Nanobody design against a streptococcal GFA family protein

A phenylalanine on one strand of the target, a GFA family protein from Streptococcus, met the starting nanobody in two ways, through packing and through a backbone hydrogen bond. All structures and binding outcomes here were computed predictions, not measurements.

Target sequence: MIKGSCLCGKVTYEVTELISPIVFCHCSFCRKASSTAFSANALVDLASFQLLSGQEALVIYESSPRKIRHYCKQCHSQLYHTKADMPGQLTLKLGTIDRCDQDLGKLERKHIHDEQTVPWLYSSKINI

Starting nanobody: QVQLQESGGGLVQAGGSLRLSCTTSGRTFILLILSWFRQAPGEEREFVGAIRSHEGTTYYADSVKGRFTISRDNAKNTFYLQMNSLKTEDTAVYYCAASVGLDGVDRPESYNYWGQGTQVTVSS

Here is the predicted structure of the unmutated complex.
Amino acid sequence: MIKGSCLCGKVTYEVTELISPIVFCHCSFCRKASSTAFSANALVDLASFQLLSGQEALVIYESSPRKIRHYCKQCHSQLYHTKADMPGQLTLKLGTIDRCDQDLGKLERKHIHDEQTVPWLYSSKINI
Amino acid sequence: QVQLQESGGGLVQAGGSLRLSCTTSGRTFILLILSWFRQAPGEEREFVGAIRSHEGTTYYADSVKGRFTISRDNAKNTFYLQMNSLKTEDTAVYYCAASVGLDGVDRPESYNYWGQGTQVTVSS
């Protein structure tokens, strides 16, 4: 069982498990949508996902065709995005997880859009 | 999953009014467009109108503009079609539908979930 929330606590959810590898996305859309060097995401089955509170606080932004990001209107946390072509799934924003019974250390990790990795992400002692 | 159910259909005289309801249940937080379509015997399914679930923008077919109004009650997971000044040509089975996308408000193929329909009959 996975439980999570937005920053202010108005939006809360639970879901059974992640059903995909953990994906670190370096594309500029994901970087800007999360305000991070890369986003951390995974798929969940919509049938196992429950919005426990705060449905009225959800707002949306279509960042690219058929990709809709869902945010808390109060604190602006992105909870998940949906794709109109894949209505049975959500892409969960893993930074919103509060508790997780699934051993996420056993999941495969993937980096995608590595060509768009920001140049300052990795430090090197050689740069001295 | 999402389920939709229409109610409020029936027989009404021309010039009269009727209000249809569509109750949504299940994972309704994914629904972005809520709409009404209708189908008369021997005809194709026709767009009637739609409402965007988050910001409330409405769209109507030209044949119903000024006579029909879509509204919603998010607390009840219900949206409505208020039909005024009814004409015999409004006779049809009315379907509610919902989409998880934002485009194609007037296209049936853009909609992921459908109700079973409710009959509206307008007598002269």

Numbering is sequential along each chain and follows no antibody scheme. At the start, binder CDR1 residues 27 to 30 lay on a largely hydrophobic patch around target Phe49 and Leu46. Binder Leu32, His54 and Leu102 gathered at target Ile60, while binder Val100 covered the target loop residues Ala84 and Pro87. Each variant was made from, and compared with, the best binder so far, called the baseline.

1. Under Ile30Leu and Val100Thr, predicted affinity fell sharply. Binder Ile30 in CDR1 had rested on target Leu46, and Val100 in CDR3 on target Ala84 and Pro87. The variant could not be placed reliably. A hydroxyl may have suited that nonpolar loop poorly, but the edits were not separated.

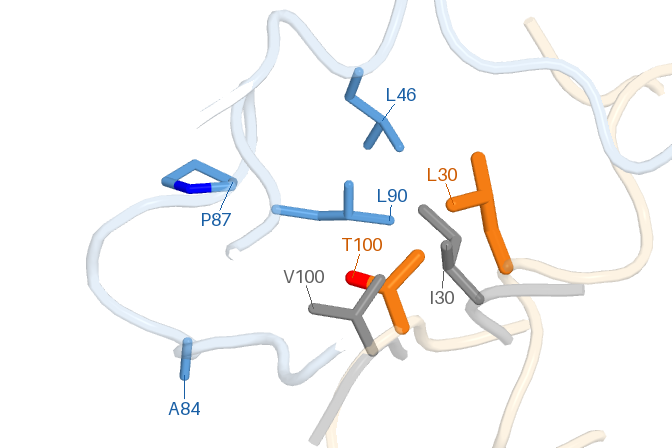
Ile30Leu and Val100Thr are shown with old side chains in gray, new ones in orange, and target Leu46, Ala84, Pro87 and Leu90 in blue. Throughout, dashed lines are the polar contacts of just the one model drawn; a bond that most other predictions lack is treated as absent in the text.

2. Here Asn112Asp greatly lowered predicted binding. The CDR3 asparagine had only grazed target Ala84 and Pro87, and no dependable complex emerged with aspartate. The two side chains are nearly the same size, so a negative charge beside a nonpolar loop was a plausible cause.

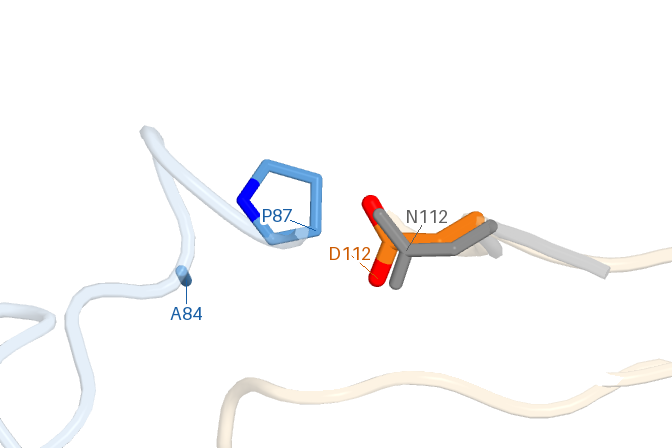
Asn112Asp is shown with target Ala84 and Pro87.

3. When Phe29Trp and Gly101Phe were introduced, the modelled complex was far weaker. Binder Phe29 in CDR1 had nestled among target Leu46, Phe49, Leu51, Gln55, Tyr80 and Leu90, while Gly101 in CDR3 had brushed target Ile68 and Ala84. Either enlargement could have caused crowding, but the new geometry was too uncertain to tell.

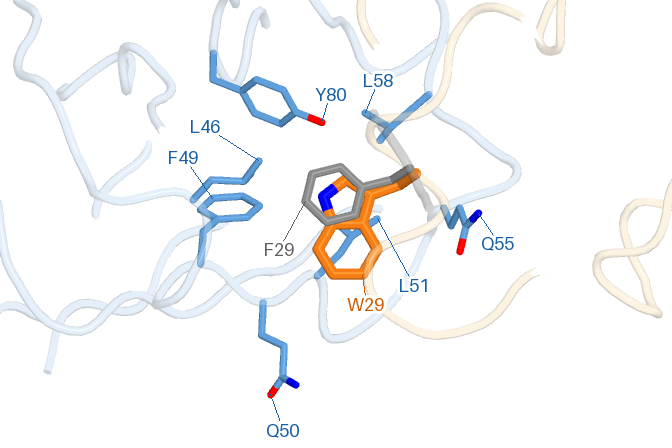
Phe29Trp is shown with target residues including Leu46, Phe49, Leu51 and Tyr80.

4. The predicted change in binding for Phe29Ile and Leu32Thr was a large decrease. These CDR1 edits removed the ring facing target Phe49 and Tyr80 and shortened the side chain covering target Ile60 and Ile68. No trustworthy placement remained, possibly because hydrophobic coverage had shrunk at both patches.

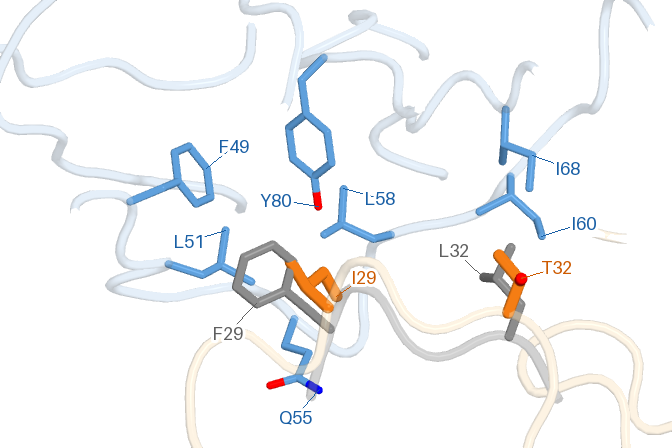
Phe29Ile and Leu32Thr are shown with target residues including Phe49, Ile60, Ile68 and Tyr80.

5. Under Ser110Thr, predicted affinity held steady. Neither side chain at this CDR3 position made lasting contact with the target. A salt bridge appeared between binder Asp103 and target Arg66 without a clear benefit, and the starting design remained the baseline.

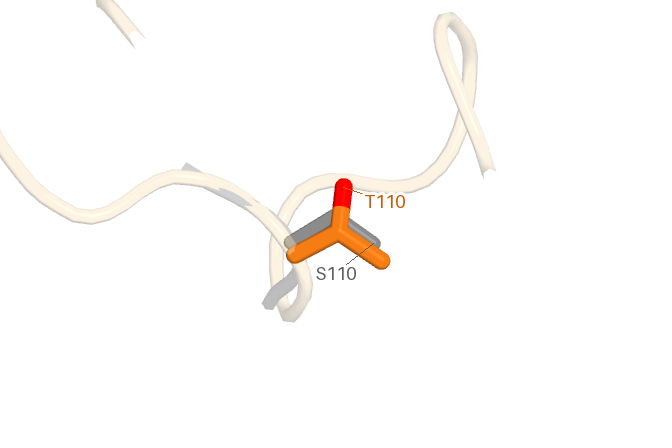
Ser110Thr is shown with no target residue near enough to draw.

6. Here Arg27Phe lowered predicted binding. The CDR1 arginine had leaned on target Leu46 and hydrogen-bonded to the backbone of target Leu46, Ala47 and Phe49. A phenyl ring cannot form such bonds, which may explain the loss, although the variant's own contacts could not be established.

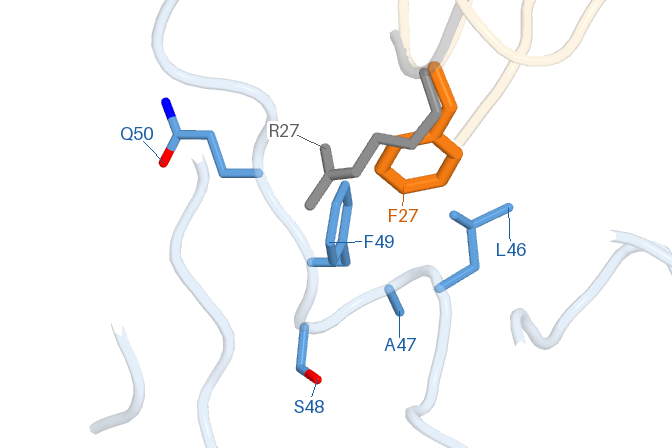
Arg27Phe is shown with target Leu46 through Gln50.

7. When Val100Ile and Asn112His were introduced, the modelled complex was tighter. In CDR3, Ile100 kept the valine's contacts with target Ala84 and Pro87, while His112 replaced a glancing contact with a hydrogen bond to the backbone of target Ala84. The extra nonpolar bulk, the new bond or both may have helped. Both edits entered the baseline.

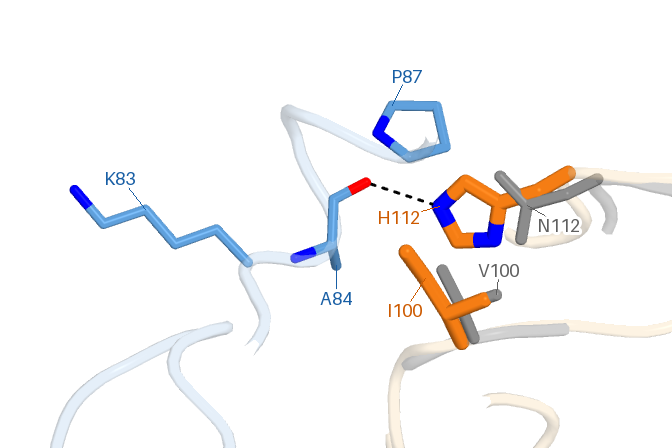
Val100Ile and Asn112His are shown with target Lys83, Ala84 and Pro87.

8. For Ile100Thr, the prediction was a large drop in binding. The CDR3 isoleucine had lain against target Ala84 and Pro87, and the variant had no well-defined position on the target. Threonine kept the branching but was smaller and polar. This single edit, consistent with variant 1, suggested that the target loop needed a hydrophobic partner here.

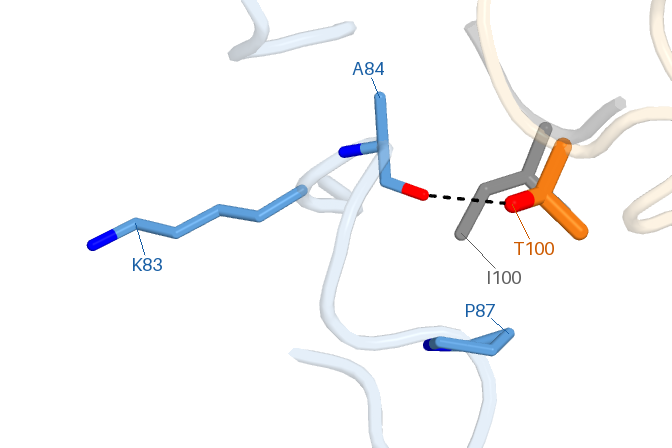
Ile100Thr is shown with target Lys83, Ala84 and Pro87.

9. Under Arg27Lys and Ile30Val, predicted affinity rose. Binder Lys27 kept the arginine's hydrogen bond to the backbone of target Phe49 and added one to target Gln50. It lay against target Leu46 and Ala47 but no longer bonded to their backbone. Binder Val30 only skimmed target Leu46 and Leu90, where isoleucine had sat against the former. The new bond or the reduced bulk could have been responsible, and both edits were carried forward.

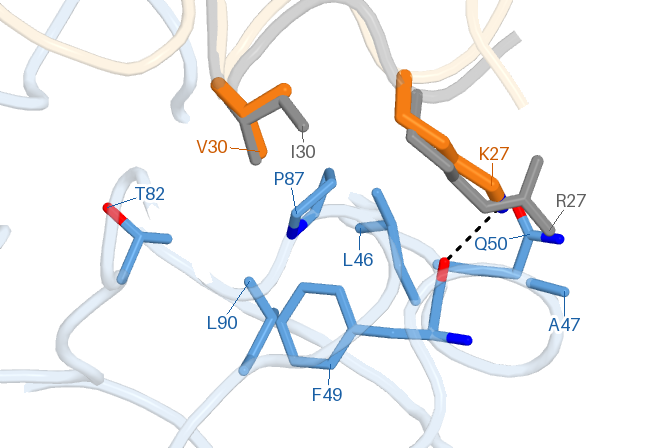
Arg27Lys and Ile30Val are shown with target residues including Leu46, Ala47, Phe49, Gln50 and Leu90.

10. Here Leu32Phe reduced predicted binding. The new CDR1 ring retained the leucine's contacts with target Ile60 and Ile68 and also reached target His70. The contacts alone did not explain the loss, though a flat, rigid ring may have fitted these branched side chains less well.

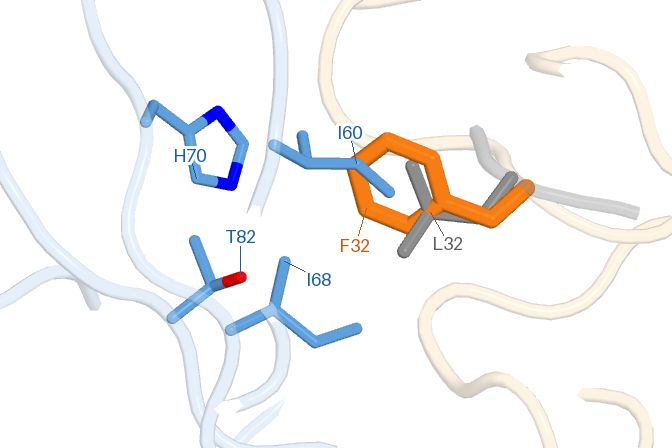
Leu32Phe is shown with target Ile60, Ile68, His70 and Thr82.

11. With Phe29Tyr and Gly101Ala, the modelled complex was about as tight as before. Binder Tyr29 stayed against target Phe49, Leu51 and Gln55 and gained a hydrogen bond to the backbone of target Phe49, but lost contact with target Leu46 and Tyr80. Binder Ala101 lightly touched target Arg66 and Ala84, as peripheral as the glycine had been. Neither edit was kept.

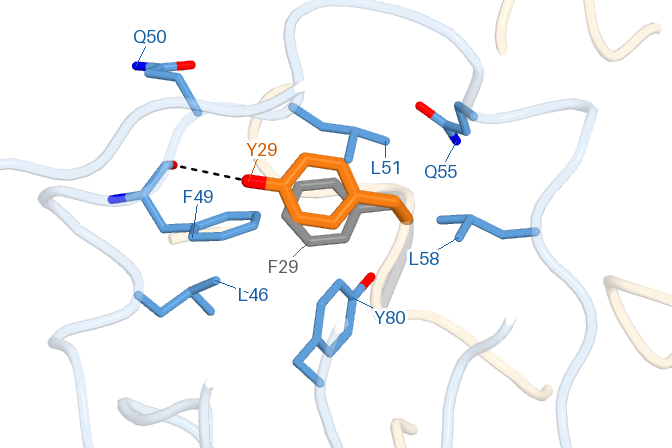
Phe29Tyr is shown with target residues including Leu46, Phe49, Leu51, Gln55 and Tyr80.

12. For Phe29Tyr alone, predicted binding showed essentially no change. The tyrosine again exchanged packing against target Leu46 and Tyr80 for a hydrogen bond to the backbone of target Phe49. Gain and loss appeared to cancel, and the baseline kept phenylalanine.

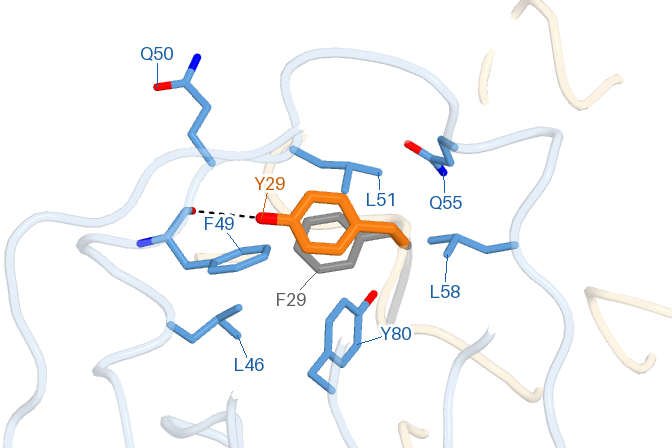
Phe29Tyr is shown among target residues including Phe49, Leu51, Gln55 and Tyr80.

13. Under Ile100His and Asp103Ile, predicted affinity dropped steeply. In CDR3, Ile100 had covered target Ala84 and Pro87, whereas Asp103 had scarcely reached target Arg66. The new complex could not be modelled with confidence. A polar ring at binder position 100 may have fitted poorly, as threonine seemed to, but losing the aspartate could also have mattered.

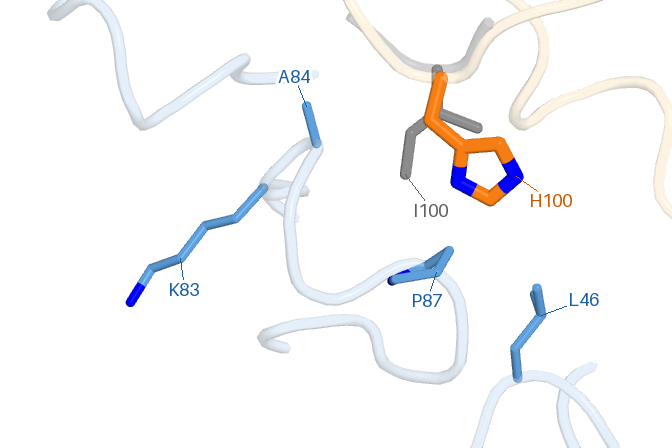
Ile100His is shown with target Leu46, Lys83, Ala84 and Pro87.

14. Here Ser53Ile raised predicted binding. Neither residue at this CDR2 position touched the target consistently, so the contacts gave no explanation. An indirect effect on the loop carrying binder His54 was conceivable. The edit joined the baseline.

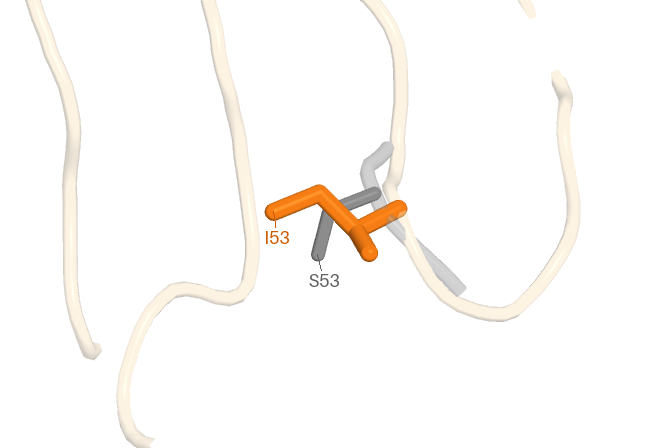
Ser53Ile is shown with no target residue close enough to include.

15. When Leu32Lys and Leu102Ile were introduced, the modelled complex was much weaker. Leu32 in CDR1 and Leu102 in CDR3 had shared target Ile60 and Ile68, with binder Leu102 also meeting target Glu62. No reliable arrangement was found afterward. A charge on this hydrophobic patch or the altered branching in CDR3 could have disrupted the fit.

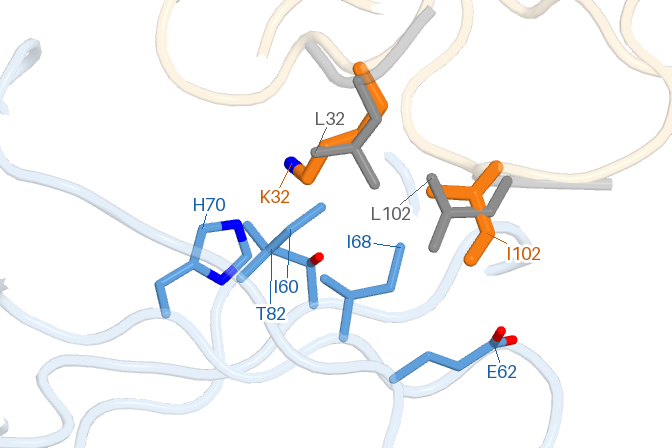
Leu32Lys and Leu102Ile are shown with target Ile60, Glu62, Ile68, His70 and Thr82.

16. The predicted effect of Phe29Tyr and Val30Phe was a large loss of binding. Binder Val30 had contacted target Leu46, and the new ring also reached target Phe49, Tyr80, Thr82 and Leu90. Binder Tyr29 gave up target Leu46 and Tyr80 and bonded to the backbone of target Leu51. Binder Lys27 gained backbone bonds to target Leu46 and Ala47, but lost its packing against the latter and its bond to target Gln50. Since Phe29Tyr alone had been neutral, the bulky Phe30, by itself or beside tyrosine, probably pushed CDR1 into a poorer arrangement.

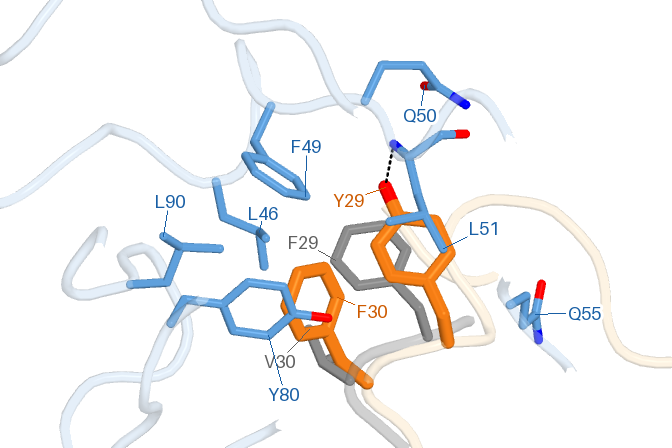
Phe29Tyr and Val30Phe are shown with target residues including Leu46, Phe49, Leu51, Tyr80 and Leu90.

The best design overall was variant 14, carrying Arg27Lys, Ile30Val, Ser53Ile, Val100Ile and Asn112His. It was predicted to bind far better than the start, with moderate confidence in the modelled interface.

Final sequence: QVQLQESGGGLVQAGGSLRLSCTTSGKTFVLLILSWFRQAPGEEREFVGAIRIHEGTTYYADSVKGRFTISRDNAKNTFYLQMNSLKTEDTAVYYCAASIGLDGVDRPESYHYWGQGTQVTVSS

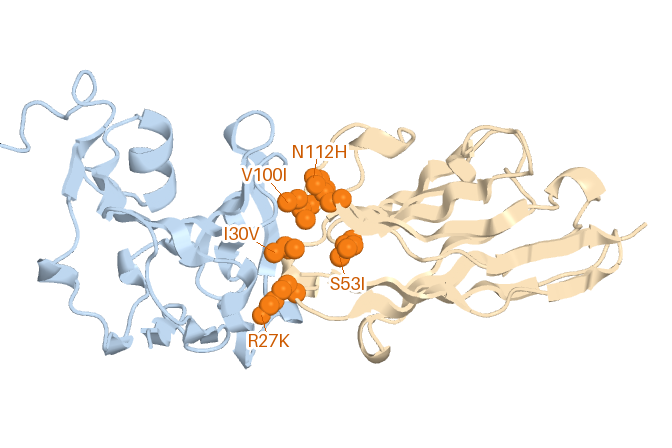
The final complex is shown with the target in pale blue, the binder in pale orange and the side chains changed from the start as orange spheres.

The predictions favored closely fitted hydrophobic side chains at three target patches, bordered by hydrogen bonds. Around target Phe49, they favored a hydrogen-bond donor such as lysine at binder position 27, phenylalanine or tyrosine at 29 and a compact aliphatic residue at 30, with binder Thr28 bonding to target Gln55. Over target Ile60 and Ile68, they favored keeping binder Leu32 and Leu102, alongside the untested His54. At target Ala84 and Pro87, they favored binder Ile100 paired with His112. Binder Ile53 helped without steady contact.

The single edits to avoid were phenylalanine at binder position 27 or 32, threonine at 100 and aspartate at 112. Tryptophan or isoleucine at 29, phenylalanine at 30 or 101, threonine or lysine at 32 and histidine at 100 were also suspect, though tested only in pairs. Reaching more of the target with a larger side chain did not by itself improve predicted binding.